# Side-chain replacements in a minibinder against a polysaccharide biosynthesis domain-containing protein

The target was a polysaccharide biosynthesis domain-containing protein from Pancrustacea.

Target sequence: MKGRIEECGAGAIAAEGVLSRPAEEFMNDSNIEELWLMRAIDHSVVHFNLLCSVDPAHLNLSSQDDVIYYKFREKFPNLRVDCVSDDILKNEVAKGEWRQFCEGFKGIIEDYNFATLLRLDSSGEYTEENTTLVPRIQFLAIEVARNREGCNHVKPPPQPCHS

Starting binder sequence: LEKVKLAPLSPNPSPEEVRSKLDVFVSGLIKAFDEALAAGDDIQMNRVIRRFMFQMYENRETIKRAPDGEAIMKEHFAIFREYIRIYMKRLQ

Here is the predicted structure of the unmutated complex.
Amino acid sequence: MKGRIEECGAGAIAAEGVLSRPAEEFMNDSNIEELWLMRAIDHSVVHFNLLCSVDPAHLNLSSQDDVIYYKFREKFPNLRVDCVSDDILKNEVAKGEWRQFCEGFKGIIEDYNFATLLRLDSSGEYTEENTTLVPRIQFLAIEVARNREGCNHVKPPPQPCHS
Amino acid sequence: LEKVKLAPLSPNPSPEEVRSKLDVFVSGLIKAFDEALAAGDDIQMNRVIRRFMFQMYENRETIKRAPDGEAIMKEHFAIFREYIRIYMKRLQ
């Protein structure tokens, strides 16, 4: 297997690897949840370093990025992804729509509903104030869209986050 | 929740200091989570969980320097895990 394309996408493989739990599927769920949460911040550091080190437009976050992005924009054609907020993502209407979206990946994306950290403002860093905890598939949808729509590639001018 | 923070640890804390301060911290978070859950406030539940994650992560090396520190830390993760499960189920 040629590793050059995989090495150029090493961030995508690493990010997918850290967000999955294949080796721990044989452990009890309590240990896996504990390990995941400890690793979620470690993975956020890796993810942020990758965004700073490689062209995000060529960063793959999962093997299903194309399907995730297509279905994301089909369901959320106007959702602004450069800056999101808990109010935008977690109001009653949004929760229902995201639940439907996420359920469409059950059996397709391993650990689709596991907790991960999502930055609210894509121009900012992973901080307690600039993050929210979301299901893995919601993280993938928004961050793939950020990569493809140029929100991660070049730091945008400072803009207020809609909250 | 604003006042629920892990008290500053000594640079080389005893196991008793680590356990005492983590007990107070996690108990405060559980209370804040229970109040948010009773109110149906998913955003506040998220904030409680993030406070736990970031404070535990920030202090992880200091806690580990204590004898039995890693085991004490894991005990408190285990205590809080049911609240994490409750929140994550609400996202599904």

Nothing here was measured experimentally; all structures and binding outcomes are computational predictions.

## Mutant 1: Met53Arg

When Met53Arg was modeled in the binder, the complex was destabilized. Met53, on the binder's second helix, had lain against the target's Leu37, Ile41, Leu117 and Leu133. Arginine kept only Leu37 and Leu117, and binder Tyr57 lost its hydrogen bond to target Asp42. This hydrophobic patch was probably a poor home for a charge. The starting design remained the current lead.

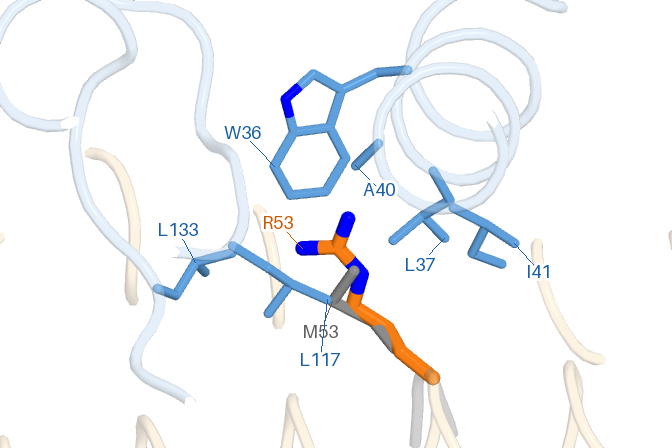
Met53Arg, with the old side chain in gray, the new one in orange and target residues, including Leu37, Ile41, Leu117 and Leu133, in blue. Dashes in these pictures mark polar contacts in a single prediction; the description keeps to bonds found in a majority of the models.

## Mutant 2: Arg81Tyr

With Arg81Tyr, the predicted complex stayed about as stable as before. Arg81, on the binder's third helix, had only grazed target Glu33, whereas tyrosine rested against it. Meanwhile, the binder's C-terminal end lost a backbone hydrogen bond to target Arg99 and contact with target Val134. Gains and losses may have canceled, and the replacement was not kept.

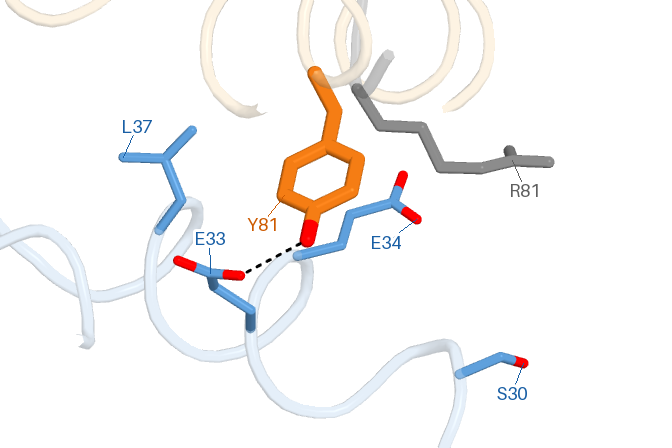
Arg81Tyr with target Ser30, Glu33, Glu34 and Leu37.

## Mutant 3: Phe54Arg

The verdict on Phe54Arg was that predicted binding worsened greatly. On the binder's second helix, the ring of Phe54 had touched target Ile41, Leu117, Thr127 and Glu128. Arginine gave up that packing and merely brushed target Tyr126. A flexible, charged side chain apparently could not stand in for a broad nonpolar ring, and the mutant was dropped.

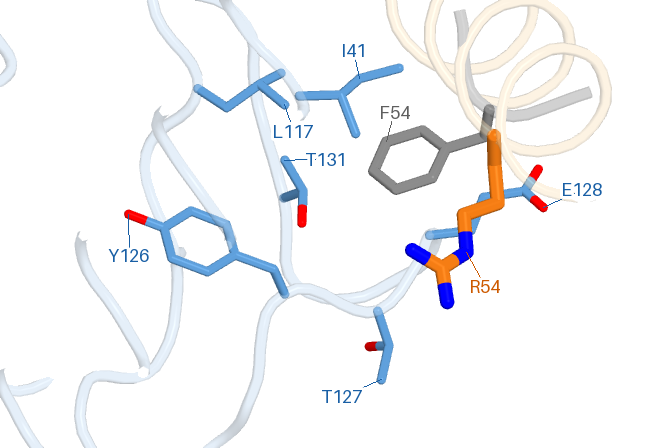
Phe54Arg with target Ile41, Leu117, Tyr126, Thr127 and Glu128.

## Mutant 4: Arg85Tyr

Arg85Tyr against the current lead was a tie in predicted binding. Arg85, on the binder's third helix, had formed a salt bridge with target Glu33, while tyrosine found no lasting partner. The bridge may have been worth little, or new contacts elsewhere with target Trp36, Leu37 and Met38 may have compensated. Arginine was retained.

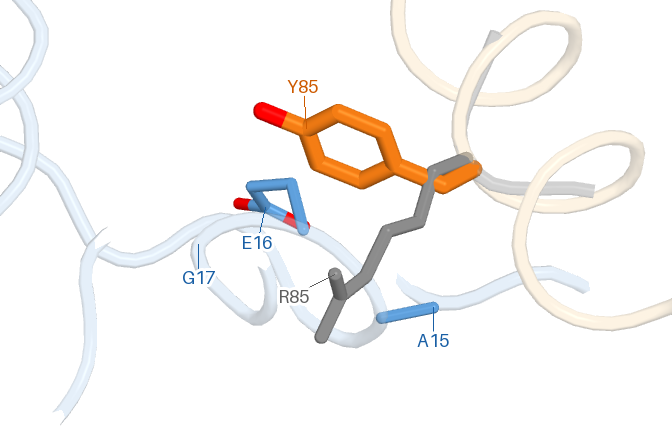
Arg85Tyr, with the old binder superimposed on the new pose, and target Ala15, Glu16 and Gly17.

## Mutant 5: Arg85Phe

When Arg85Phe was modeled, the stability of the complex was essentially unaffected. The salt bridge to target Glu33 disappeared again, the new ring made no consistent contact, and binder Tyr57 gained packing against target Met38. Taken together, the two aromatic replacements suggested that this bridge was dispensable. The current lead did not change.

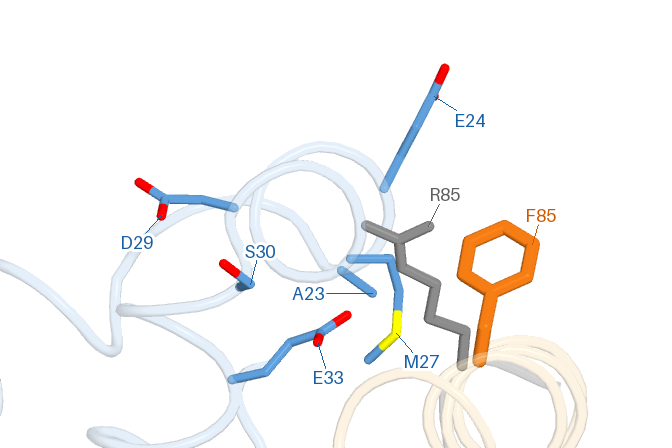
Arg85Phe with target residues including Met27, Asp29, Ser30 and Glu33.

## Mutant 6: Phe54Ile

Owing to Phe54Ile, the predicted complex weakened sharply. Isoleucine still met target Thr127 and Glu128 but no longer reached Ile41 or Leu117. The binder also shifted, and its Asn46 lost a hydrogen bond to the backbone of target Leu133. Hydrophobicity alone seemed insufficient here, where the ring's reach and flat shape probably mattered too. Phenylalanine stayed.

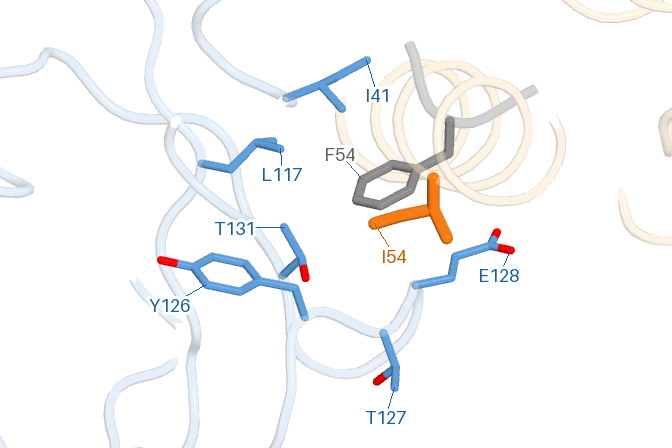
Phe54Ile with target Ile41, Leu117, Thr127 and Glu128.

## Mutant 7: Asn46Arg

For Asn46Arg, the computed verdict was much poorer binding. Asn46, on the binder's second helix, had hydrogen-bonded to target Thr132 and the backbone of Leu133. Arginine instead made a salt bridge with target Asp86 and a hydrogen bond to the backbone of target Thr131, but the pose moved and binder Met53 lost target Leu117. The longer side chain probably won its contacts at the expense of the surrounding fit. It was not kept.

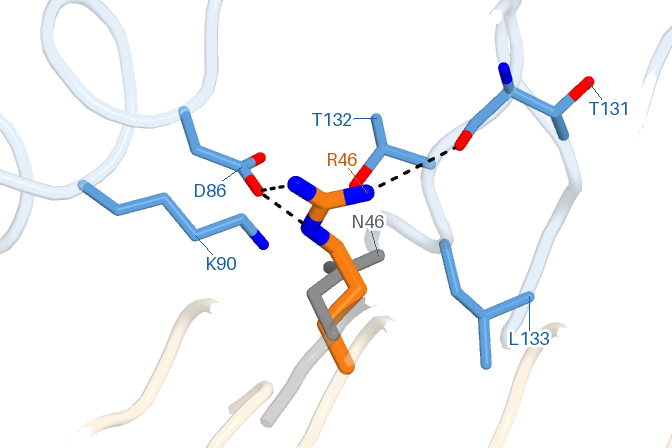
Asn46Arg with target Asp86, Lys90, Thr131, Thr132 and Leu133.

## Mutant 8: Phe54Lys

Between Phe54Lys and the current lead, the predicted advantage went to the lead by a wide margin. Lysine only skimmed target Ile41 and gave up the ring's packing with target Leu117, Thr127 and Glu128. Binder Arg50 also lost its hydrogen bond to the Glu128 backbone. As with arginine and isoleucine, the likely problem was the missing ring.

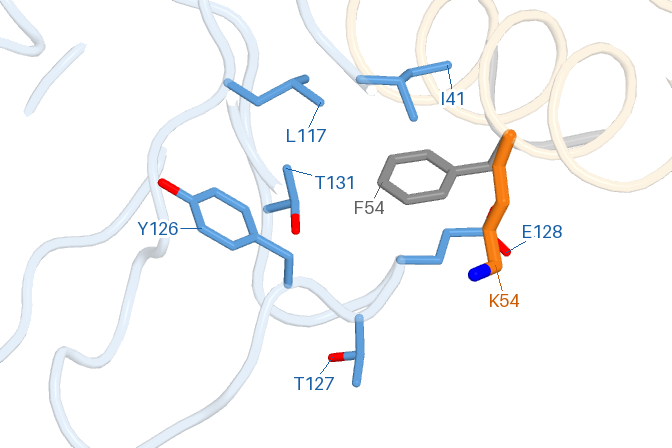
Phe54Lys with target Ile41, Leu117, Thr127 and Glu128.

## Mutant 9: Arg47Lys

Modeling Arg47Lys left the complex about as stable as the current lead's. At this position on the binder's second helix, both side chains made only glancing contact with target Glu128. The replacement preserved the charge at the edge of the interface, which may explain the tolerance, although contacts elsewhere came and went. It was not adopted.

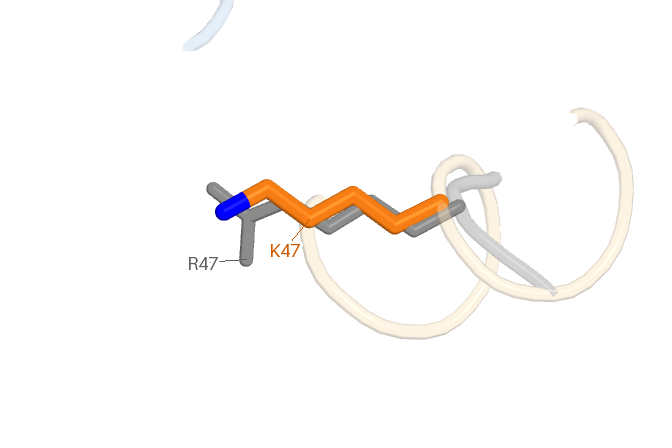
Arg47Lys, with no target residue near enough to be drawn.

## Mutant 10: Arg47Leu

With Arg47Leu, the predicted complex held together about as well as before. Leucine, like arginine, hardly engaged target Glu128, so a positive charge seemed unnecessary here. Binder Asn46 lost its contacts with target Leu133, perhaps offset by new packing elsewhere against target Leu37, Met38 and Tyr126. The current lead kept Arg47.

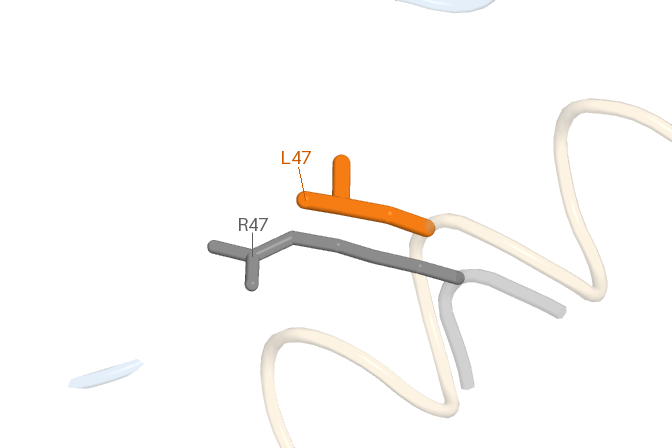
Arg47Leu, with no target residue within drawing distance.

## Mutant 11: Asp42Arg

The verdict on Asp42Arg in the binder was that predicted binding worsened. This aspartate, on the second helix, had formed a salt bridge with target Lys95. Arginine still touched that lysine but placed one positive charge beside another. Turning attraction into repulsion was the likely cost, and aspartate was retained.

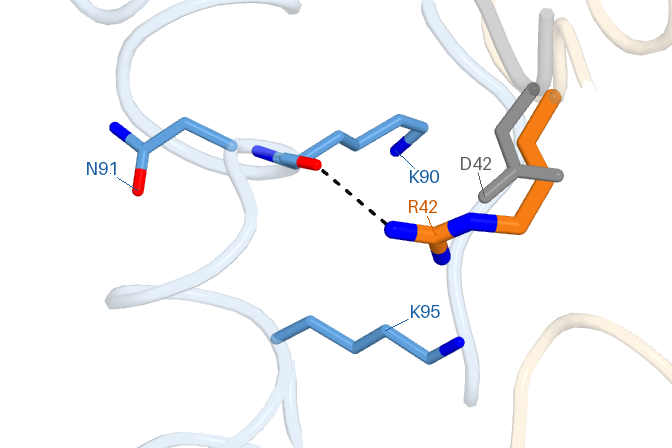
Binder Asp42Arg with target Lys90, Asn91 and Lys95.

## Mutant 12: Arg50Asp

Arg50Asp and the current lead came out about even in predicted binding. Arg50, on the binder's second helix, had made a salt bridge with target Asp86, packed against target Leu117, Thr131 and Thr132, and hydrogen-bonded to the target backbone at Glu128 and Thr131. Aspartate offered only a hydrogen bond to Thr131. Despite gains elsewhere, including a hydrogen bond from binder Tyr87 to target Lys90, the contacts did not explain the tie. Arginine stayed.

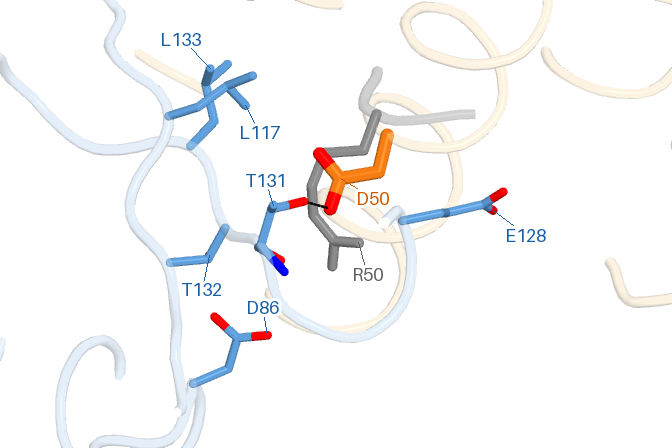
Arg50Asp with target Asp86, Leu117, Glu128, Thr131 and Thr132.

## Mutant 13: Asn46Asp

When Asn46Asp was modeled, the complex was stabilized. Aspartate is nearly the same shape as asparagine, and it preserved the hydrogen bonds to target Thr132 and the Leu133 backbone while adding a salt bridge with target Lys90. That attraction apparently outweighed the nearby negative charge of target Asp86. Unlike arginine, it added a charge without adding bulk. This mutant became the current lead.

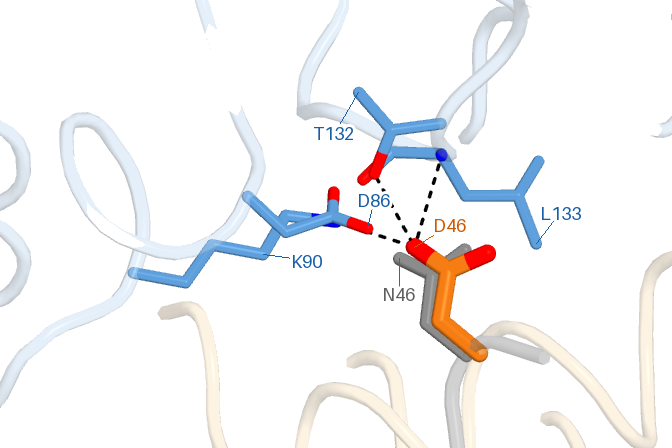
Asn46Asp with target Asp86, Lys90, Thr132 and Leu133.

## Mutant 14: Asp46Phe

Owing to Asp46Phe, the modeled complex weakened greatly. Phenylalanine lay against target Thr132 and Leu133 but supplied neither the hydrogen bonds nor the salt bridge to target Lys90. Binder Ile49 and Arg50 lost some packing as well. Together with the arginine result, this suggested a site suited to a short polar side chain. Asp46 was carried forward.

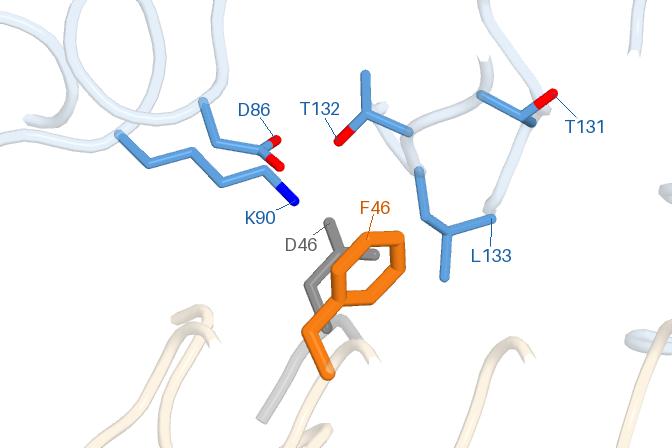
Asp46Phe with target Asp86, Lys90, Thr132 and Leu133.

## Mutant 15: Met88Leu

For Met88Leu, the computed verdict was improved binding. Met88, on the binder's third helix, had touched target Ala115 and Val134, whereas leucine settled against target Trp36. Binder Leu91 gained contacts with target Ala115 and Leu133, and binder Arg85 formed its salt bridge with target Glu33. The shorter, branched side chain may have let this end of the helix fit more snugly. The mutant, carrying Asn46Asp + Met88Leu, became the current lead.

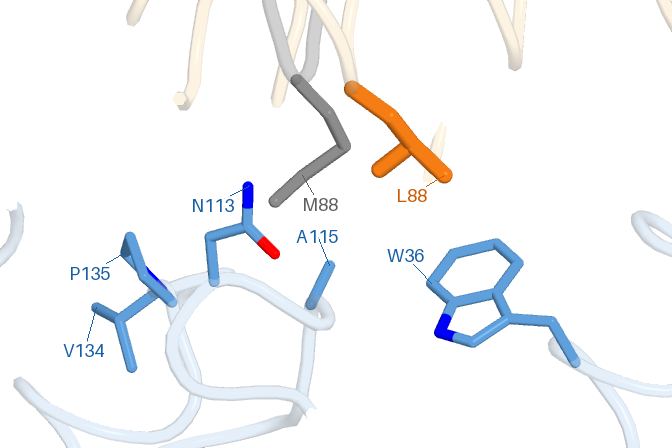
Met88Leu with target Trp36, Asn113, Ala115, Val134 and Pro135.

## Mutant 16: Phe54Arg

Phe54Arg against the new current lead gave the lead a large predicted advantage. This time arginine hydrogen-bonded to the backbone of target Tyr126 and touched Glu128, but the ring's packing with target Leu117 and Thr127 was gone. Binder Met53 lost Leu117 too. Every replacement of Phe54 had broken its contact with that leucine, pointing to this packing as important. Phenylalanine stayed.

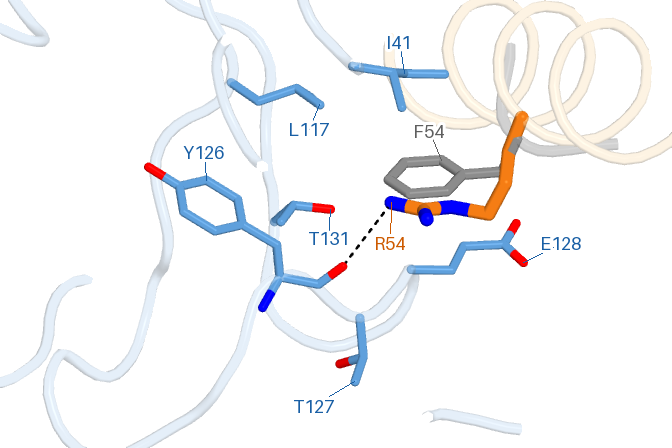
Phe54Arg with target Leu117, Tyr126, Thr127 and Glu128.

## Mutant 17: Arg50Gln

When Arg50Gln was modeled, the complex was strongly destabilized. Glutamine hydrogen-bonded to target Thr131 and touched Thr131 and Thr132, but it lost arginine's packing with target Leu117 and Leu133 and its bonds to the target backbone. Those losses could not be the whole explanation, since aspartate had been tolerated with even less contact. The lead had since acquired Asp46 and Leu88, which may have changed its reliance on Arg50, but the contacts did not settle this. Arginine was retained.

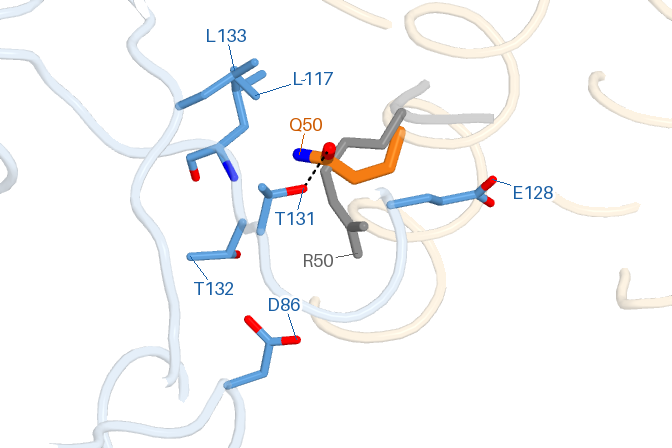
Arg50Gln with target Leu117, Glu128, Thr131, Thr132 and Leu133.

## Mutant 18: Arg81Leu

Owing to Arg81Leu, the predicted complex weakened. In the current lead, Arg81 rested against target Glu33 and hydrogen-bonded to the backbone of target Ser30. Leucine kept only the packing, and binder Leu91 lost target Ala115. The missing hydrogen bond was a plausible cause, since the earlier tie with tyrosine came in a design that lacked this bond. The replacement was not kept.

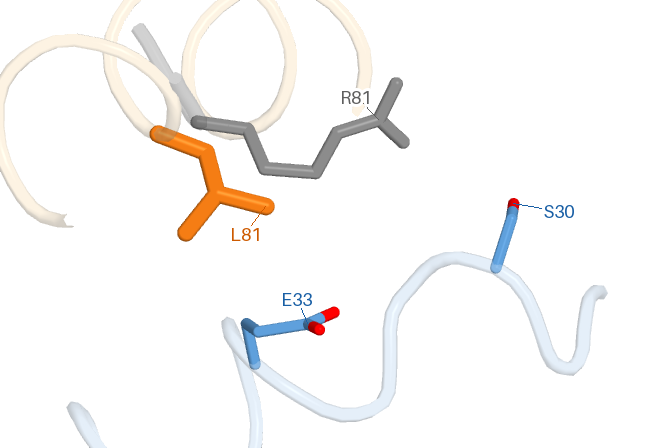
Arg81Leu with target Ser30 and Glu33.

## The final design: Asn46Asp + Met88Leu

The best design overall carried Asn46Asp + Met88Leu. It was predicted to bind far better than the starting binder, and its interface was modeled with confidence.

Final binder sequence: LEKVKLAPLSPNPSPEEVRSKLDVFVSGLIKAFDEALAAGDDIQMDRVIRRFMFQMYENRETIKRAPDGEAIMKEHFAIFREYIRIYLKRLQ

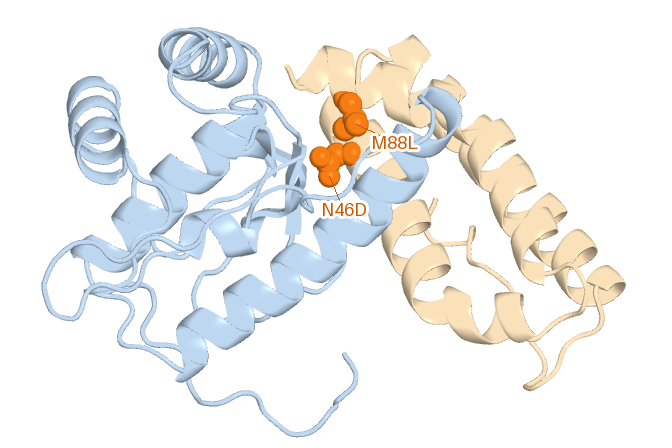
The whole final complex, with the target in pale blue, the binder in pale orange and the side chains from Asn46Asp + Met88Leu as orange spheres.

## What this target wants from a binder

The predictions favored a nonpolar center on the binder's second helix, with Met53 against target Leu37, Ile41, Leu117 and Leu133, and the Phe54 ring across target Leu117, Thr127 and Glu128. They argued against a positive charge at either position, and against isoleucine in place of the ring.

Earlier on that helix, they favored short acidic side chains, with binder Asp42 facing target Lys95 and binder Asp46 pairing with target Lys90 while hydrogen-bonding to target Thr132 and Leu133. Charge reversal at 42 and bulk at 46 were the changes to avoid. Arginine was the safest choice at binder position 50, though the tie with aspartate left its role uncertain.

On the binder's third helix, the predictions preferred Leu88 against target Trp36 and, in the final design, Arg81 reaching the backbone of target Ser30. Binder positions 47 and 85 tolerated the replacements tried, with no predicted gain in binding.